Scientist: The target is a DUF2750 domain-containing protein from Gimesia.

Target sequence: MTGFHNTFMTFANGSCEPDQWKKYFQDYKPEIWDAEGDGVLTYRSEADKDYSLVIIHWSDFGFLLQLTCDNLKTNCPEYCCFSLRDKNRLAEFTELDDLTYPVGCFLSADDAWLAVEDFLNHPEEPSPRIQWIEDEQIEWPESIL

Starting binder sequence: RKSRYGILRVTIRASDEEELRDLIAEVAERVKEKGYEVVSIPVFPSYSGNTLKARVSILLERI

Predicted complex (target, then binder):
């Protein structure tokens, strides 16, 4: 039997039910999220696939989500996609903590919650309530880090 | 201010799989020198003739 593992919302002190997570997105206070709110939510399926939702927060931008699926039988990733809010800003990049992120991929707190809730309810498919863009469709600038 | 998690996205071009592994390992060492821990390194290779191109998305956690 496989289930969820969570490292985000460290400020909430341990594992929580989805309703307890919801309030931090819906009554969104960026300063609370700045206190180590970022993290990863992972689900391992019975088909030996790991589905991971990476949740990155920056106060001036909101929430950037990355969804990956790794096939543990082949040791190959099957896909990597990012949350998409504004396709007209996909070529606009910002540097945060020496890392580069597409501005158009940051969601509001409300939209981030929709993706998290859907992941908890059906982790094996991307949330249908937000838009996603595959990693290969983003024109990442050159990185030398 | 520093975030606990980050994503480093790079594209690596190599002549074969051994060189690709070496270049990925070099990137991983550089991020560790900057105070990160590497949590995962999903790699999406594609081939064009004799050239191997890999999209690499490294999940980082600051220690």
């Amino acid at each position: 039997m496989t289930g969820f593992h969570n490292t985000f919302m460290t400020f909430a002190n341990g594992s929580c039910e989805p309703d307890q997570w919801k309030k931090y997105f819906q009554d969104y206070k960026p300063e609370i999220w700045d206190a180590e709110g970022d993290g990863v939510l992972t689900y391992r399926s019975e088909a030996d696939k790991d589905y991971s939702l990476v949740i990155i927060h920056w106060s001036d931008f909101g929430f950037l989500l990355q969804l990956t699926c790794d096939n543990l039988k082949t040791n190959c990733p099957e896909y990597c996609c990012f949350s998409l809010r504004d396709k007209n800003r996909l070529a606009e990049f910002t540097e945060l903590d020496d890392l580069t992120y597409p501005v158009g991929c940051f969601l509001s707190a409300d939209d981030a919650w929709l993706a998290v809730e859907d992941f908890l309810n059906h982790p094996e498919e991307p949330s249908p309530r937000i838009q996603w863009i595959e990693d290969e469709q983003i024109e990442w600038p050159e990185s030398i880090l | 201010r520093k975030s606990r998690y980050g994503i480093l996205r790079v594209t690596i071009r190599a002549s074969d799989e051994e060189e690709l592994r070496d270049l990925i390992a070099e990137v991983a060492e550089r991020v560790k020198e900057k105070g990160y821990e590497v949590v995962s390194i999903p790699v999406f290779p594609s081939y064009s003739g004799n050239t191997l191109k890999a999209r690499v998305s490294i999940l980082l956690e600051r220690i």

Colleague: All the structures and outcomes here are computed predictions, untested by experiment.

Scientist: Explain what L8M does to the binder's hold on the target.

Colleague: It leaves predicted binding about unchanged. On the binder's first strand, L8 rests against the target's L99 and L145. Methionine keeps only L99, but the binder's V27 picks up L145 and its Y36 gains a hydrogen bond to the target's D97, which may compensate. The starting sequence remains the working design.

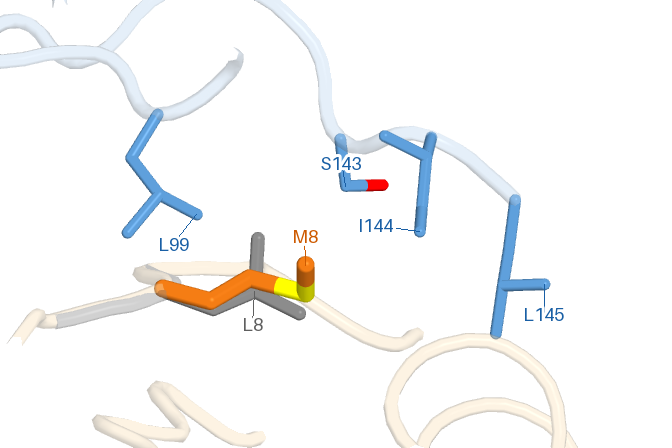
L8M near the target's L99 and L145, with the old side chain in gray, the new one in orange and target residues in blue. The close-ups each come from a single predicted structure, whose polar contacts are dashed; the text follows the consensus of the predictions, so the two can differ.

Scientist: What outcome would you anticipate for R62N?

Colleague: A decline in predicted binding. R62, in a loop at the binder's C-terminal end, forms a salt bridge with the target's D97. Asparagine is shorter and neutral, and hardly reaches that aspartate. Losing the charge pair is the likely cost, so R62 stays.

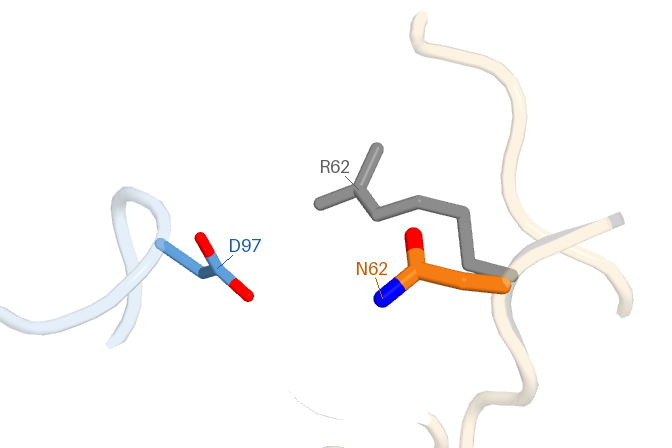
R62N beside the target's D97.

Scientist: Does the Y36W variant bind more tightly than the working design?

Colleague: Yes, it is predicted to bind more tightly. In this binder loop, tyrosine hydrogen-bonds to the backbone of the target's D97, whereas tryptophan lies against the target's L99. The binder's I7 also gains contact with the target's V54, though its S3 loses a hydrogen bond to the target's D38. Covering leucine with a broad ring seems to outweigh the lost polar contacts. Y36W joins the working design.

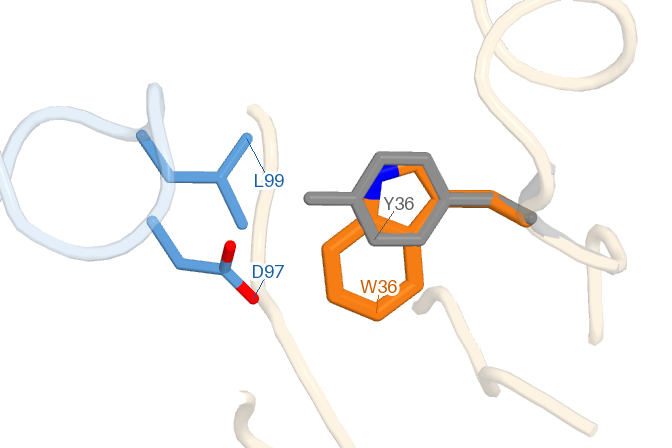
Y36W with the target's D97 and L99.

Scientist: Can I order S40R without worrying about losing binding?

Colleague: Going by the prediction, binding should hold steady. S40, on the binder's second strand, has no consistent contact with the target. Arginine reaches across to hydrogen-bond with the target's T68 and pair with its D70. Those contacts bring no clear benefit, perhaps because shedding water and immobilizing a long side chain offset them. We keep serine.

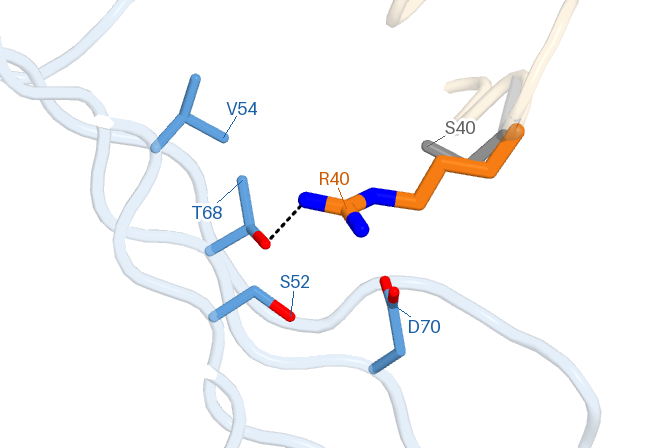
S40R near the target's T68 and D70.

Scientist: Does binding survive L60W intact?

Colleague: No, predicted binding weakens sharply. L60, on the binder's third strand, sits against the target's L99. Tryptophan touches it too, but the binder's W36 loses its own contact with L99, and the binder's S3 comes away from the target's W58. A second large ring probably crowds this patch, so L60 stays.

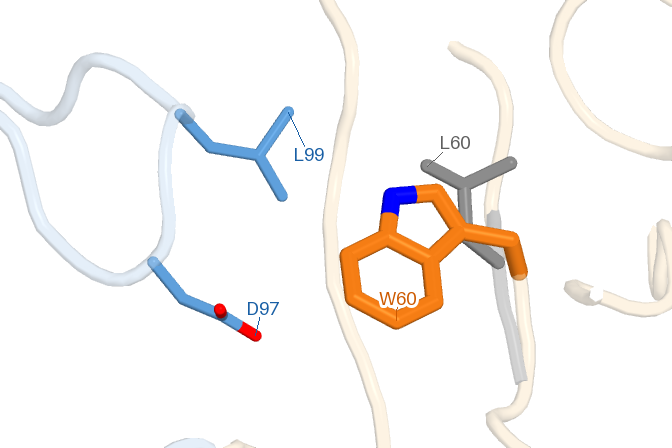
L60W with the target's D97 and L99.

Scientist: What does L59Q do to binding?

Colleague: It impairs predicted binding. L59, also on the third strand, contacts the target's V54. Glutamine keeps that contact and adds a hydrogen bond to the target's Q66, while the binder's S3 loses touch with the target's W58. A polar amide is probably a poor partner for valine, even with the extra bond. We keep leucine.

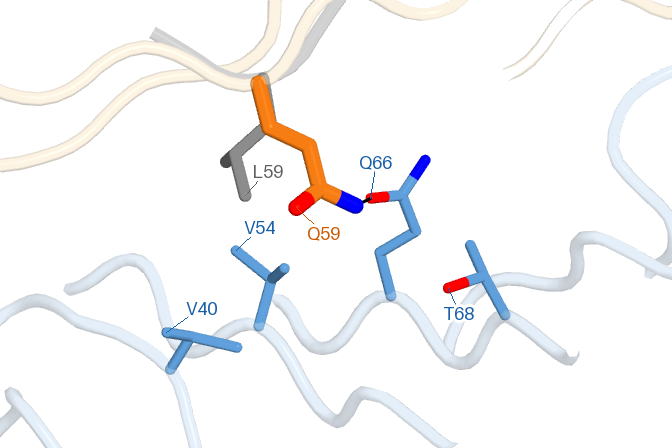
L59Q near the target's V54 and Q66.

Scientist: If you tried F44L, what would you expect?

Colleague: A decline in computed binding. F44, on the second strand, spans the target's P77, Y79 and C80, while leucine reaches only P77. The binder also loses the salt bridge from R55 to the target's D135, its S57 switches from the target's Q66 to D135, and its I7 gains the target's F82. The broad ring appears to anchor this region, so F44 stays.

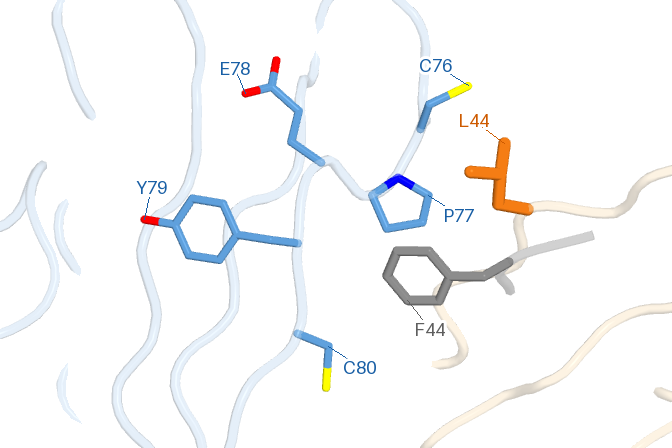
F44L against the target's P77, Y79 and C80.

Scientist: Does R9Y bind more tightly than the working design?

Colleague: No, it is predicted to bind about as tightly. R9, on the first strand, lies against the target's D135 and W140 and forms a salt bridge with D135. Tyrosine touches both and hydrogen-bonds to D135 instead, while the binder's R55 loses its salt bridge to the target's E136. A positive charge seems optional here, but with no gain we keep R9.

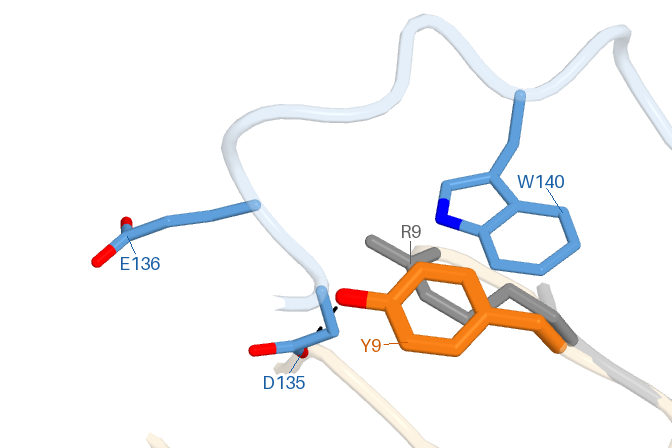
R9Y with the target's D135, E136 and W140.

Scientist: Could I safely order R9I?

Colleague: No, binding is expected to drop. Isoleucine contacts the target's W140 and F82 but gives up D135. New contacts from the binder's I7 to F82 and from its R55 to D135 do not make up the difference. Together with the tyrosine result, this suggests that position 9 needs a long side chain that can donate a hydrogen bond to D135. R9 stays.

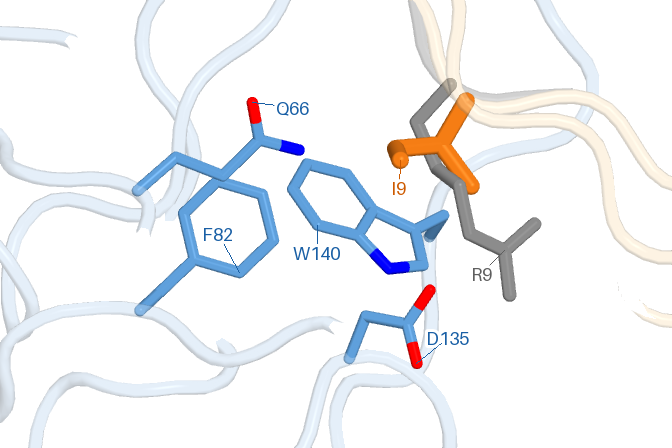
R9I near the target's F82, D135 and W140.

Scientist: Does binding come through I7V intact?

Colleague: No, it weakens in the prediction. I7, on the first strand, nestles against the target's V54 and Q66 and makes a backbone hydrogen bond to its Y101. Valine keeps that bond and Q66, but trades V54 for the target's I56 and F82. With one carbon fewer, it may fill the space less well. We keep isoleucine.

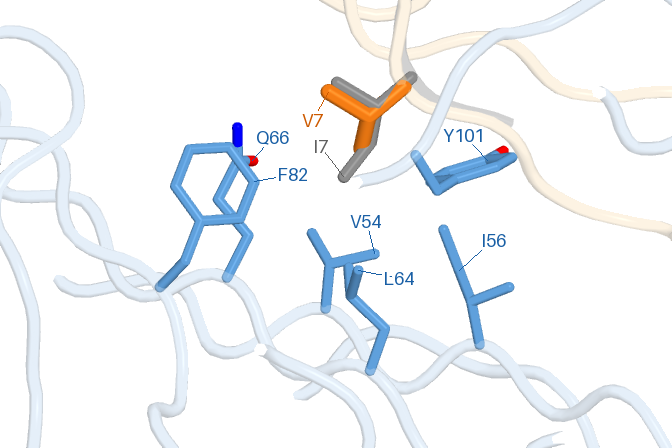
I7V among the target's V54, I56, Q66, F82 and Y101.

Scientist: Explain the effect of I7F.

Colleague: It severely impairs predicted binding. Phenylalanine touches the target's I56, L64, F82 and Y101, but the contacts with V54 and Q66 disappear, as does the backbone hydrogen bond to Y101. The ring may push the binder's strand out of position. Since both smaller and larger side chains fare worse, the site appears to need a close fit, and I7 stays.

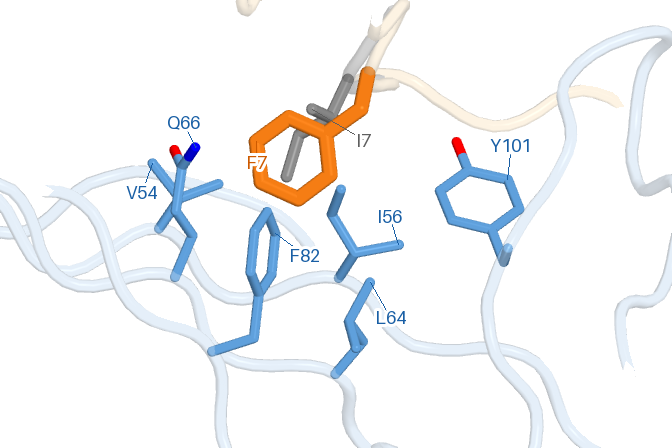
I7F among the target's I56, L64, F82 and Y101.

Scientist: What would you anticipate from R1Q?

Colleague: Essentially no change in predicted binding. R1, at the binder's N-terminus, leans on the target's D34. Glutamine keeps that contact, touches the target's W58, and hydrogen-bonds to D34 and the backbone of the target's H57 and S59. The binder's S3 also regains its bond to the target's D38. The added contacts don't explain the flat result, though a chain end may be too mobile to profit from them. We keep R1.

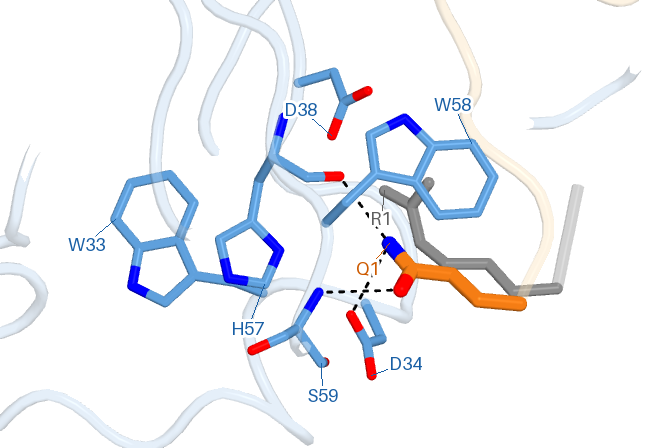
R1Q near the target's D34, H57, W58 and S59.

Scientist: Is R4E a tighter binder than the working design?

Colleague: No, it is modelled as binding less tightly. R4, in the N-terminal loop, hydrogen-bonds to the target's T10 and the backbone of its T7. Glutamate loses both and puts a negative charge near the target's D97. The binder's K2 finds the target's D34, A35 and G37, but its S3 loses the target's W58 and D97, and its I7 loses the target's V54. Repulsion plausibly shifts the loop. R4 stays.

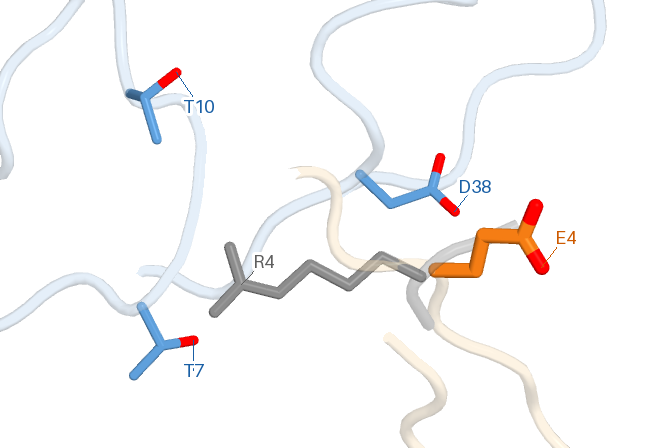
R4E with the target's T7, T10 and D38.

Scientist: Can I order R1K without losing binding?

Colleague: Yes, predicted binding holds about steady. Where arginine rests on the target's D34, lysine forms a salt bridge with it, hydrogen-bonds to the backbone of the target's H57 and touches its W58. As with glutamine, extra contacts at this terminus seem to matter little. The working design keeps R1.

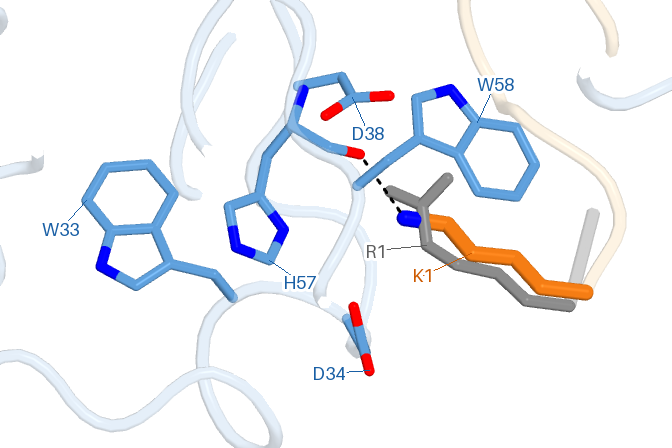
R1K near the target's D34, H57 and W58.

Scientist: Does binding survive P42L?

Colleague: Yes, and it is predicted to improve. P42, on the second strand, touches only the target's P77. Leucine keeps that contact and extends over the target's T68 and D70. Arginine at binder position 40 reached those same two residues without benefit, so this surface may reward nonpolar coverage more than charge pairing. Leucine also generally suits a strand better than proline does. P42L joins Y36W in the working design.

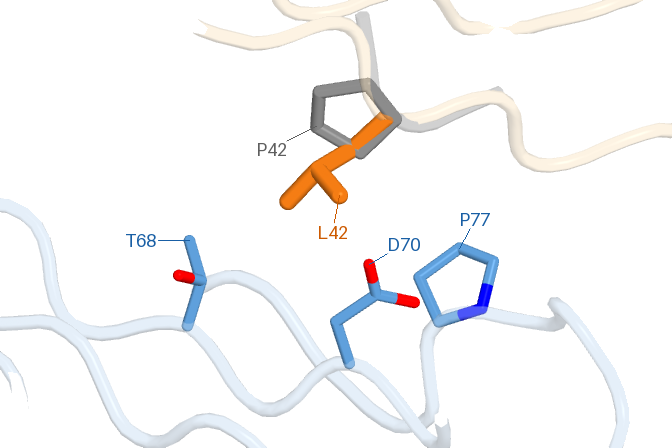
P42L with the target's T68, D70 and P77.

Scientist: What does Y5F do to binding?

Colleague: It leaves predicted binding much the same. Y5, on the first strand, lays its ring over the target's D38, G39 and V40 and hydrogen-bonds to the target's T7. Phenylalanine loses that bond but keeps the packing, suggesting that the hydroxyl contributes little. We keep tyrosine.

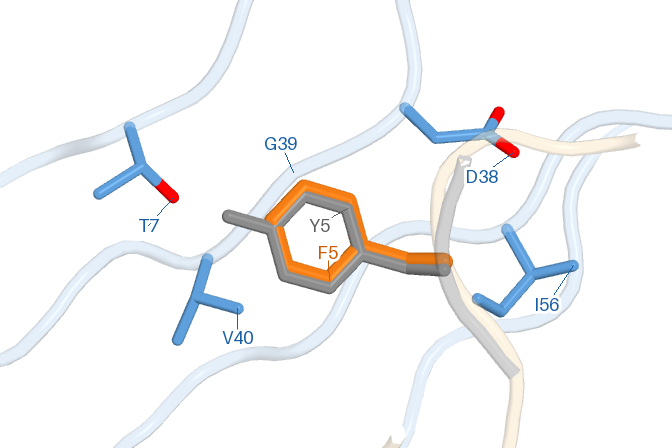
Y5F near the target's T7, D38, G39 and V40.

Scientist: And what would you expect from K2R?

Colleague: Essentially no change in computed binding. K2, in the N-terminal loop, rests against the target's D97, while arginine only grazes it. That contact seems to matter little, at least while the positive charge remains. K2 stays.

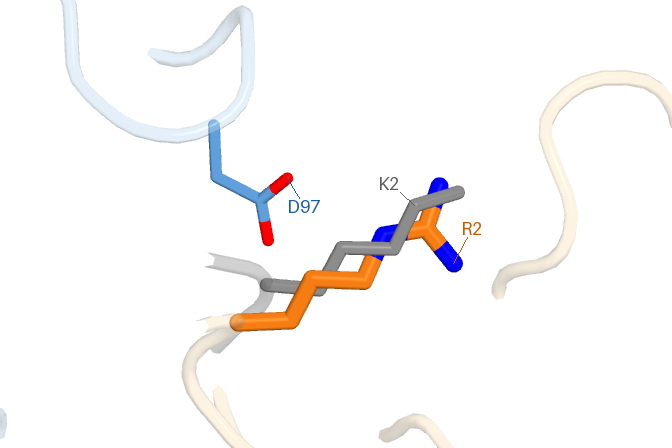
K2R beside the target's D97.

Scientist: Which design is best overall?

Colleague: The one carrying Y36W+P42L. It is predicted to bind far better than the starting binder, and its interface is modelled with confidence.

Its sequence is: RKSRYGILRVTIRASDEEELRDLIAEVAERVKEKGWEVVSILVFPSYSGNTLKARVSILLERI

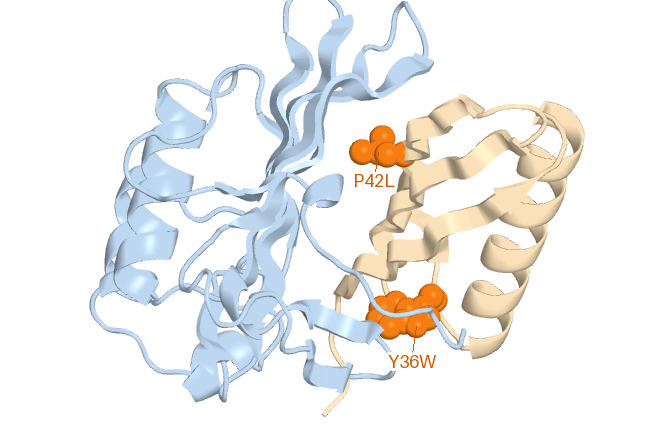
The final complex, with the target in pale blue, the binder in pale orange and the side chains changed by Y36W+P42L as orange spheres.

Scientist: So what does this target want from a binder?

Colleague: The predictions favor well-fitted hydrophobic side chains, mostly on the binder's strands. That means isoleucine at 7 against the target's V54 and Q66, with its backbone bonded to the target's Y101, and leucine at 59, also against V54. Leucine at 42 and phenylalanine at 44 cover the target's T68, D70, P77, Y79 and C80. Tryptophan at 36 and leucine at 60 share the target's L99.

Among polar contacts, they favor arginine at 62 for the target's D97, and a long hydrogen-bond donor at 9, such as arginine or tyrosine, for the target's D135. Binder positions 1, 2, 5, 8 and 40 tolerate the substitutions tried, without clear gain.

Above all, the predictions argue against bulky rings at 7 or 60. They also disfavor smaller side chains at 7 or 44, a polar one at 59, a purely nonpolar one at 9, loss of the charge at 62, and a negative charge at 4, near the target's D97.